# Interface edits in an antibody Fv against PaREP2a

A tyrosine on a β-strand of PaREP2a, a protein from *Pyrobaculum*, meets loops from both chains of the antibody Fv examined here. Hydrophobic and basic side chains make up much of the surrounding site. All structures and binding outcomes are computed predictions, not measurements.

Target sequence: MELPPGAKYKVYKTKKYTIYYLLDNVELKSEPERRIISGGHEFLYFGNTIVIRPIESSQAREAP

Starting design: VH: QVQLVQSGAEVKKPGASVKVSCKASGYTFTEYVIHWVRQAPGQGLEWMGYIDPEIGRIKYNEKFRGKATMTSDTSASTAYMELSSLRSDDTAVYYCARPEEFFGSIAYWGQGTTVTVSS VL: DIVMTQSPSTLSASVGDRVTITCKASQDVEDALAWYQQKPGKAPKLLISDADTLASGVPSRFSGSGSGTEFTLTISSLQPDDFATYFCQQDLFFLSTFGQGTKLEIK

This is the structural model for those sequences.
Amino acid sequence: MELPPGAKYKVYKTKKYTIYYLLDNVELKSEPERRIISGGHEFLYFGNTIVIRPIESSQAREAP
Amino acid sequence: QVQLVQSGAEVKKPGASVKVSCKASGYTFTEYVIHWVRQAPGQGLEWMGYIDPEIGRIKYNEKFRGKATMTSDTSASTAYMELSSLRSDDTAVYYCARPEEFFGSIAYWGQGTTVTVSS
Amino acid sequence: DIVMTQSPSTLSASVGDRVTITCKASQDVEDALAWYQQKPGKAPKLLISDADTLASGVPSRFSGSGSGTEFTLTISSLQPDDFATYFCQQDLFFLSTFGQGTKLEIK
């Protein structure tokens, strides 16, 4: 899974996953293997990678 | 070395407000969220929420929405939590804390701020 | 909302004992589970992250195991310094929840 050029994110790892927390709602070109919606965010699974994307604009103040 | 230093103990009357500060040092303040956790006397830990100081994004535990207001001042590397309309059951120790990574297990804790609400 | 339930609530034990504390999640939290130790008047101290990863500086007599909904913290040979209250915590989906705590007391 590759993020679009210029995407802003924070990254961290757990034992099982590398997690990309997107700071803005950006479109991804790949389809996830699994999608979970929680607290205004999408949790998009791509093997050992999770991409977390806000459903609303980057101006939203509430996190998932 | 990572350090979180909180403001001193507060004694308040019911109906008042209090603002607790949490000054961070030893790391880049905007790279990590700051959690707030409370502990009433003789009770367990209660997660109140976090703030992402880079973008001002906040997540509240719904129990504390409207009671707590979290803010930060990146130029001072300081997070704040304000409690409004204080009641006696708001008496607790309030901790700020930072995870090991941007999110996850909470490795660094402030010393705690005791807020006592009594009539 | 994910509820974390610890058992037992209180545990009496002697120095040298092997003790086990259990944490049960109301839904699958994968391995997003941490354990903390807290002594009176002090902030919590991280012991275990990601269910089984020992935090830096934590003695090897502490270990964690489990995944999904059931997790254990084990102290293989209890020392005087280990009498404290222990909390589990999950943070899957960025909604953090602590268990109610387990007080480990000297017998």
């Amino acid at each position: 899974m590759e993020l679009p050029p210029g995407a802003k994110y924070k990254v961290y790892k757990t034992k099982k996953y590398t997690i990309y927390y997107l700071l803005d709602n950006v479109e991804l070109k790949s389809e996830p293997e699994r999608r979970i919606i929680s607290g205004g965010h999408e949790f998009l699974y791509f093997g050992n990678t999770i991409v977390i994307r806000p459903i609303e604009s980057s101006q939203a103040r509430e996190a998932p | 070395q990572v350090q979180l230093v909180q403001s001193g103990a507060e004694v308040k009357k019911p109906g008042a407000s209090v603002k607790v500060s949490c000054k961070a040092s030893g790391y880049t303040f905007t790279e990590y969220v700051i959690h707030w956790v409370r502990q009433a006397p003789g009770q367990g830990l209660e997660w109140m929420g976090y703030i992402d100081p880079e973008i001002g994004r906040i997540k509240y535990n719904e129990k504390f929405r409207g009671k707590a207001t979290m803010t930060s001042d990146t130029s001072a590397s300081t997070a704040y939590m304000e409690l409004s309309s204080l009641r006696s059951d708001d008496t607790a120790v309030y901790y700020c804390a930072r995870p090991e990574e941007f999110f996850g297990s909470i490795a660094y804790w402030g010393q705690g701020t005791t807020v006592t609400v009594s009539s | 909302d994910i509820v974390m339930t610890q058992s037992p609530s209180t545990l009496s034990a002697s120095v040298g004992d092997r003790v086990t504390i259990t944490c049960k999640a109301s839904q699958d939290v994968e391995d997003a589970l941490a354990w903390y130790q807290q002594k009176p008047g002090k902030a919590p101290k991280l012991l275990i992250s990601d269910a089984d990863t020992l935090a830096s500086g934590v003695p090897s007599r502490f270990s964690g195991s489990g995944s999904g909904t059931e997790f254990t913290l084990t102290i293989s040979s209890l020392q005087p310094d280990d009498f404290a209250t222990y909390f589990c915590q999950q943070d899957l989906f960025f909604l953090s929840t602590f268990g109610q705590g387990t007080k480990l007391e000297i017998k």

The prefixes H: and L: mark the binder's heavy and light chains; unprefixed residues, such as that tyrosine, Tyr21, belong to the target. Numbering is sequential along each chain. Each round edits the working design, the best variant so far.

## Round 1: H:K59S

Were the binder to take on H:K59S, the predicted result would be no real change in binding. In CDR-H2, H:Lys59 forms a salt bridge with Glu62 and a hydrogen bond to the Pro64 backbone. Serine bonds to the Gly39 backbone instead, which may offset the loss. Lysine stays.

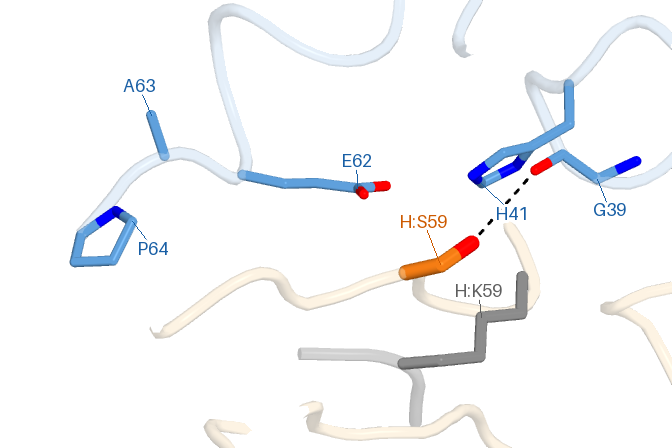
H:K59S near Gly39, Glu62 and Pro64, with the old side chain gray, the new one orange and target residues blue. The close-ups each come from a single predicted structure, whose polar contacts are dashed; the text follows the consensus of the predictions, so the two can differ.

## Round 2: H:G56L

By the model's reckoning, the H:G56L variant binds about as well as the working design. H:Gly56 in CDR-H2 only grazes Arg61, and leucine finds no lasting partner for its added bulk. The edit is set aside.

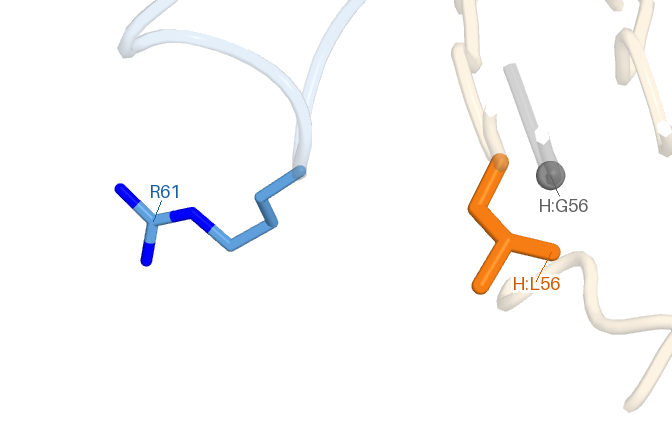
H:G56L beside Arg61.

## Round 3: L:F94L

L:F94L versus the working design: much stronger predicted binding. In CDR-L3, L:Phe94 rests against Tyr21, Phe43 and Ile52. Leucine keeps these partners and adds His41, although the H:Tyr60 backbone loses its bond to Glu62. A smaller, branched hydrophobe probably fits among the target's rings better than another rigid ring does. The edit is carried forward.

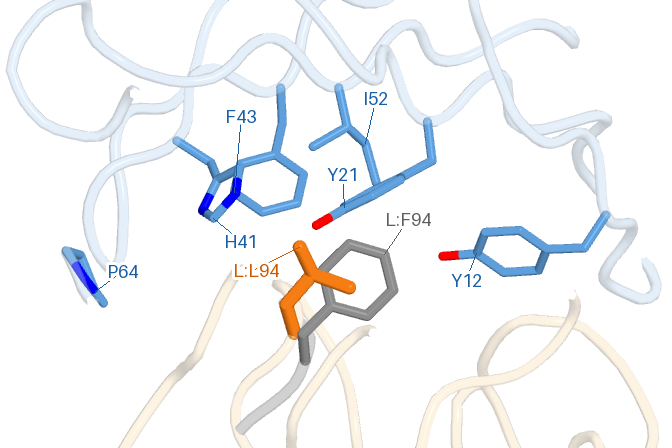
L:F94L among Tyr21, His41, Phe43 and Ile52.

## Round 4: H:F103I

With H:F103I, the expected result would be a large loss of binding. H:Phe103 in CDR-H3 lies against Tyr12, whereas isoleucine only brushes Tyr12 and Ile19. L:Asp50 also loses contacts with Thr14 and the Lys15 backbone. Hydrophobicity alone seems insufficient here without the ring's reach and flat face. Phenylalanine stays.

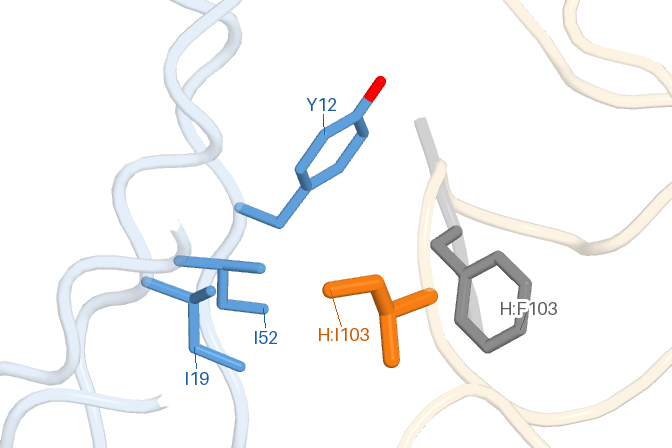
H:F103I with Tyr12, Ile19 and Ile52.

## Round 5: L:A32F

The model rates the L:A32F variant a stronger binder than the working design. L:Ala32 in CDR-L1 has no persistent contact, while phenylalanine reaches Thr14, Tyr17 and Ile19. Nearby, L:Glu30 gains a hydrogen bond to Tyr17. The ring likely buries surface that alanine leaves uncovered. The edit joins the working design.

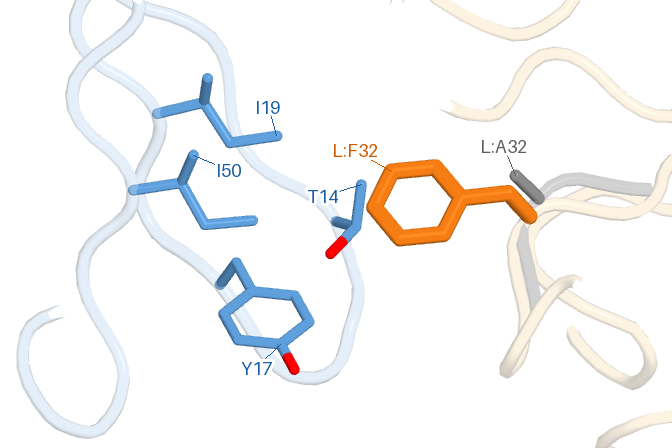
L:A32F with Thr14, Tyr17 and Ile19.

## Round 6: L:D50Q

L:D50Q against the working design: weaker computed binding. In CDR-L2, both residues touch Thr14 and Lys15 and bond to the Lys15 backbone, and glutamine adds a bond through its own backbone. However, H:Arg57 loses its backbone partners Leu22 and Leu23, and H:Glu101 its bond to Lys13. These losses, or the removal of negative charge beside Lys15, may explain the decline. Aspartate is retained.

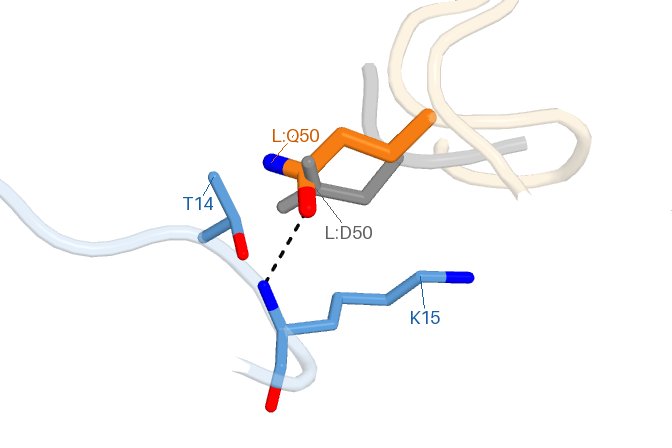
L:D50Q beside Thr14 and Lys15.

## Round 7: H:E31Y

Were the binder to adopt H:E31Y, modelled binding would stay about the same. Glutamate and tyrosine alike only skim Lys10 from this CDR-H1 position, so neither charge nor ring appears to contribute much. The edit is not kept.

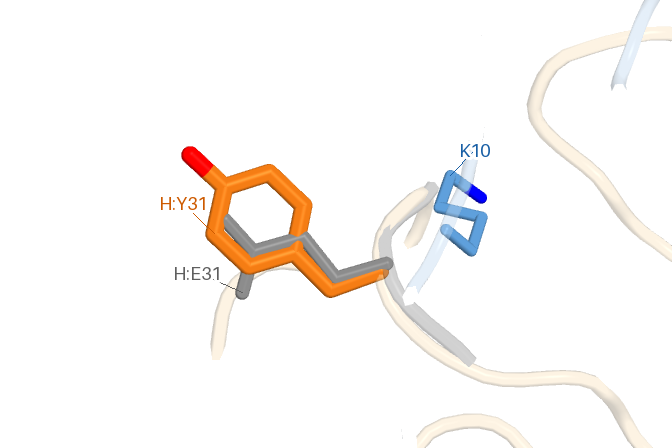
H:E31Y near Lys10.

## Round 8: L:E30M

By the model's estimate, the L:E30M variant binds far more weakly than the working design. L:Glu30 in CDR-L1 forms a salt bridge with Arg34 and hydrogen bonds to Tyr17 and Tyr45. Methionine instead leans on Arg34 and Tyr45, and the binder shifts. L:Asp28 now pairs with Arg34 and L:Asp31 with Lys16, while H:Arg57 releases Leu22 and Leu23. Accommodating a long nonpolar chain at this polar patch may displace the wider interface. Glutamate stays.

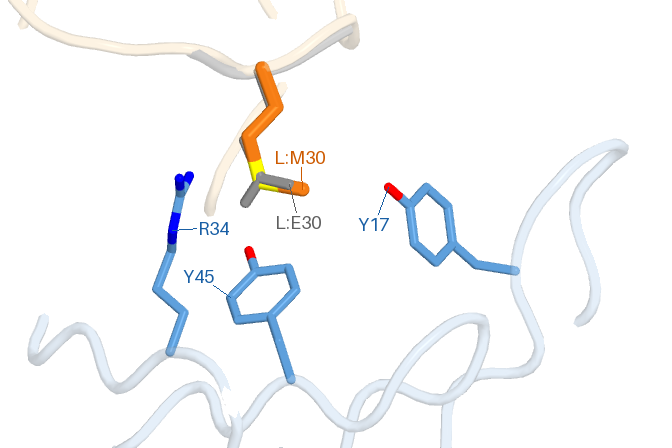
L:E30M with Tyr17, Arg34 and Tyr45, the old binder superimposed on the new pose.

## Round 9: H:E101Q

H:E101Q versus the working design: stronger in prediction. Both residues sit against Tyr12 from CDR-H3 and bond to the Lys13 backbone. Elsewhere, hydrogen bonds from L:Glu30 to Tyr45 and from H:Arg65 to Ala63 disappear, so the contacts do not explain the gain. A neutral amide may simply cost less to bury than a carboxylate. The edit is carried forward.

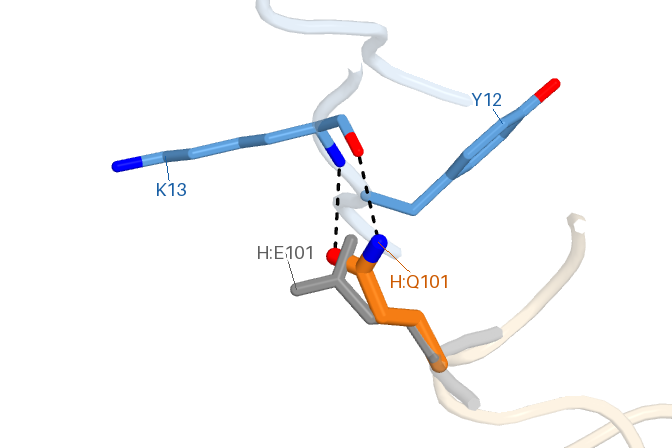
H:E101Q beside Tyr12 and Lys13.

## Round 10: H:Y50E

Introducing H:Y50E would bring a large predicted loss of binding. H:Tyr50 in CDR-H2 touches Tyr21 and His41 only lightly, and glutamate holds no stable contact. Its neighbours change as well: H:Ile55 leaves Leu23, and H:Arg57 trades its bonds to Leu22 and Leu23 for contact with His41. The tyrosine may therefore brace the loop in a spot ill suited to a charge. It is retained.

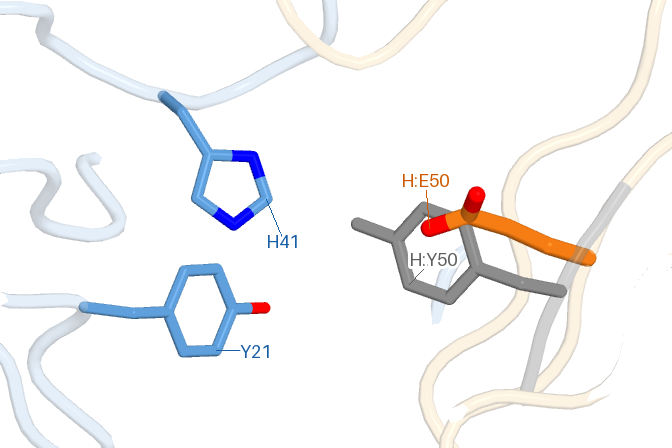
H:Y50E with Tyr21 and His41.

## Round 11: L:F93Y

As modelled, the L:F93Y variant is about as good a binder as the working design. Either ring in CDR-L3 covers Ile36, Ser38 and Phe43, and the added hydroxyl finds no hydrogen-bond partner on the target. Phenylalanine stays.

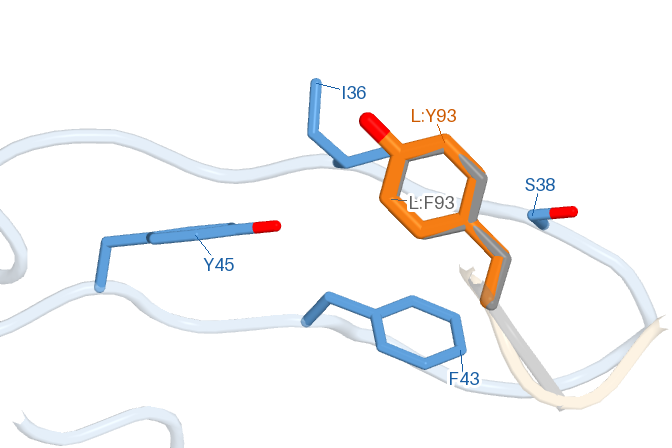
L:F93Y with Ile36, Ser38 and Phe43.

## Round 12: L:D52E

L:D52E against the working design: roughly equivalent predicted binding. Both acids form a salt bridge from CDR-L2 to Lys15, and the longer glutamate also lies along the lysine. The preserved charge pair may explain why length matters little. Aspartate stays.

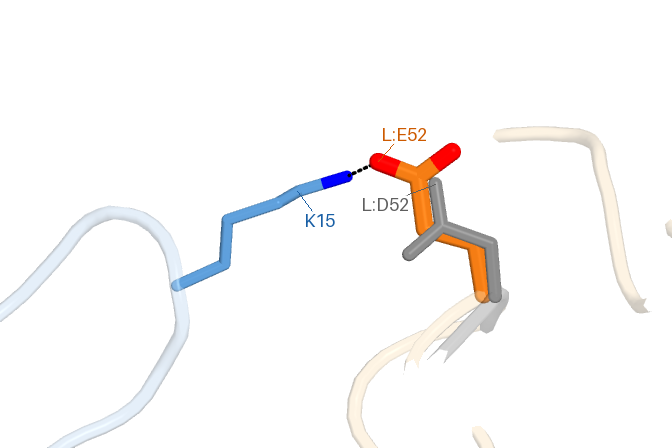
L:D52E beside Lys15.

## Round 13: L:F93N

Were the binder to take on L:F93N, little change in binding would be expected. Asparagine keeps contact with Phe43 but gives up Ile36 and Ser38, and H:Lys59 loses its salt bridge with Glu62. The ring's broader coverage thus appears dispensable. The working design is unchanged.

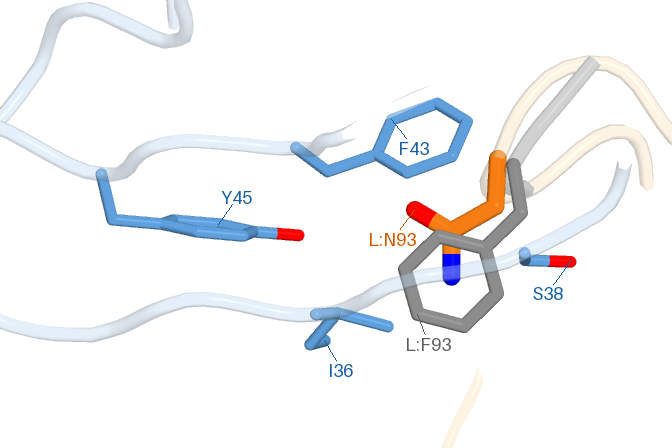
L:F93N with Ile36, Ser38 and Phe43.

## Round 14: L:A55E

By the model's reckoning, the L:A55E variant is on a par with the working design. Neither residue engages the target from this CDR-L2 position, so the new charge presumably faces solvent. Alanine stays.

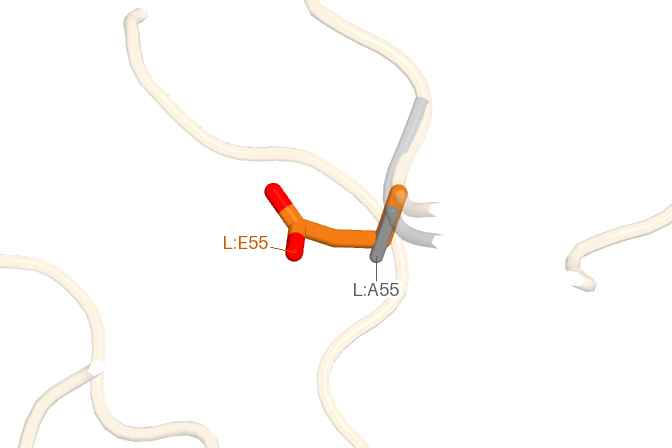
L:A55E, with no target residue close enough to draw.

## Round 15: H:E54R

H:E54R versus the working design: weaker modelled binding. H:Glu54 and H:Asp52 in CDR-H2 both form salt bridges with Lys10. Arginine places a positive charge beside that lysine, and the H:Asp52 bridge breaks too. Repulsion and lost pairing are the likely causes. The edit is dropped.

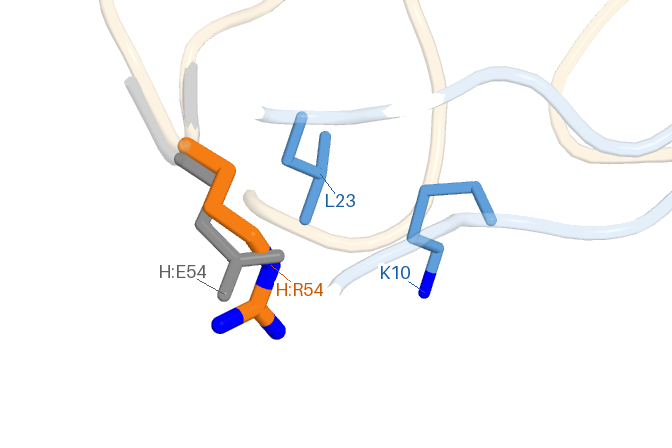
H:E54R with Lys10 and Leu23.

## Round 16: H:F102Y

With H:F102Y, predicted binding would be essentially unchanged. Both rings in CDR-H3 contact Lys10, Tyr12 and Tyr21. H:Phe103 gains contact with Tyr21, while H:Arg57 loses its bonds to Leu22 and Leu23 and L:Leu94 leaves His41. The preserved and added aromatic packing may make up for these losses. Phenylalanine is retained.

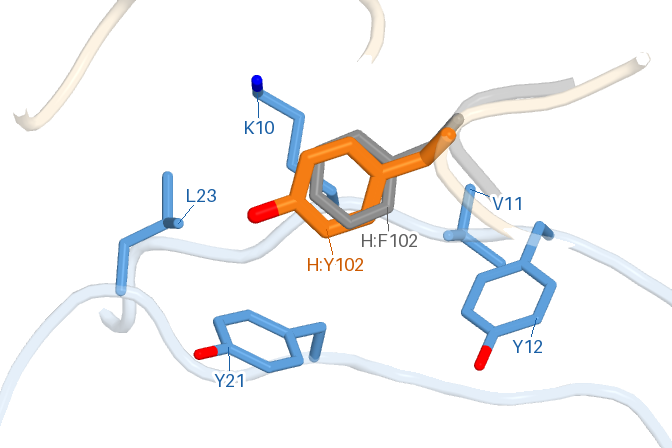
H:F102Y among Lys10, Tyr12 and Tyr21.

## Round 17: L:E30S

The model places the L:E30S variant about level with the working design. Serine gives up the Arg34 salt bridge and the Tyr17 hydrogen bond, only grazing Lys16 and Tyr17. L:Asp31 may compensate through new hydrogen bonds to Thr14 and the backbones of Lys15 and Lys16. This suggests that methionine's penalty owes more to nonpolar bulk than to lost charge, although that round precedes H:E101Q. Glutamate stays.

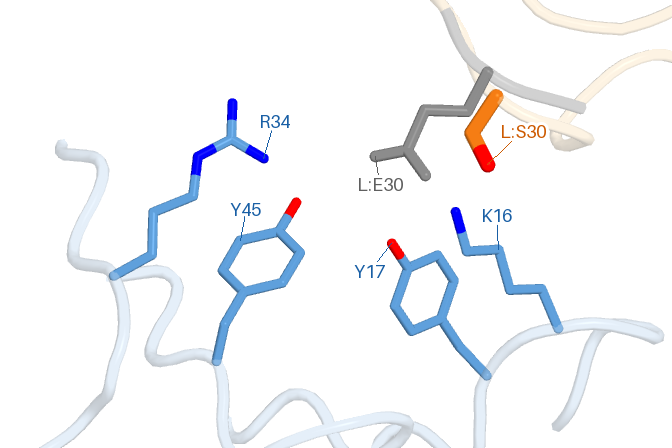
L:E30S with Lys16, Tyr17 and Arg34.

## Final design

The best design combines L:F94L, L:A32F and H:E101Q. It is predicted to bind far better than the starting design, with a confidently modelled interface.

Final sequence: VH: QVQLVQSGAEVKKPGASVKVSCKASGYTFTEYVIHWVRQAPGQGLEWMGYIDPEIGRIKYNEKFRGKATMTSDTSASTAYMELSSLRSDDTAVYYCARPEQFFGSIAYWGQGTTVTVSS VL: DIVMTQSPSTLSASVGDRVTITCKASQDVEDFLAWYQQKPGKAPKLLISDADTLASGVPSRFSGSGSGTEFTLTISSLQPDDFATYFCQQDLFLLSTFGQGTKLEIK

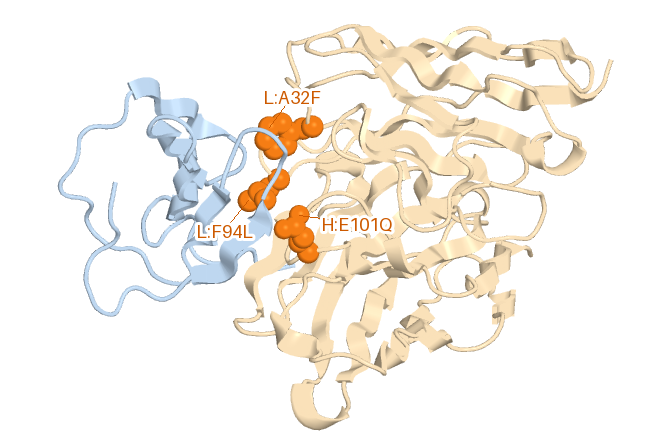
The final complex, with the target pale blue, the binder pale orange and side chains that differ from the start as orange spheres.

## What the target wants from a binder

The predictions favor a hydrophobic core with side chains matched to the available space. They place aromatic rings at H:102 and H:103 against Tyr12, phenylalanine at L:32 over Thr14, Tyr17 and Ile19, and leucine at L:94 among Tyr21, His41, Phe43 and Ile52. Neutral glutamine is preferred at H:101, and tyrosine at H:50 despite its light contact.

Around this core, they favor acids facing the target's lysines: H:52 and H:54 at Lys10, and L:50 and L:52 at Lys15. L:30 accepts glutamate or serine, while H:31, H:56, H:59, L:55 and L:93 tolerate the substitutions tried.

The edits to avoid most, given their large predicted losses, are isoleucine for the ring at H:103, an acid at H:50 and a long nonpolar chain at L:30. A positive charge at H:54 or glutamine at L:50 carries a smaller but clear predicted cost.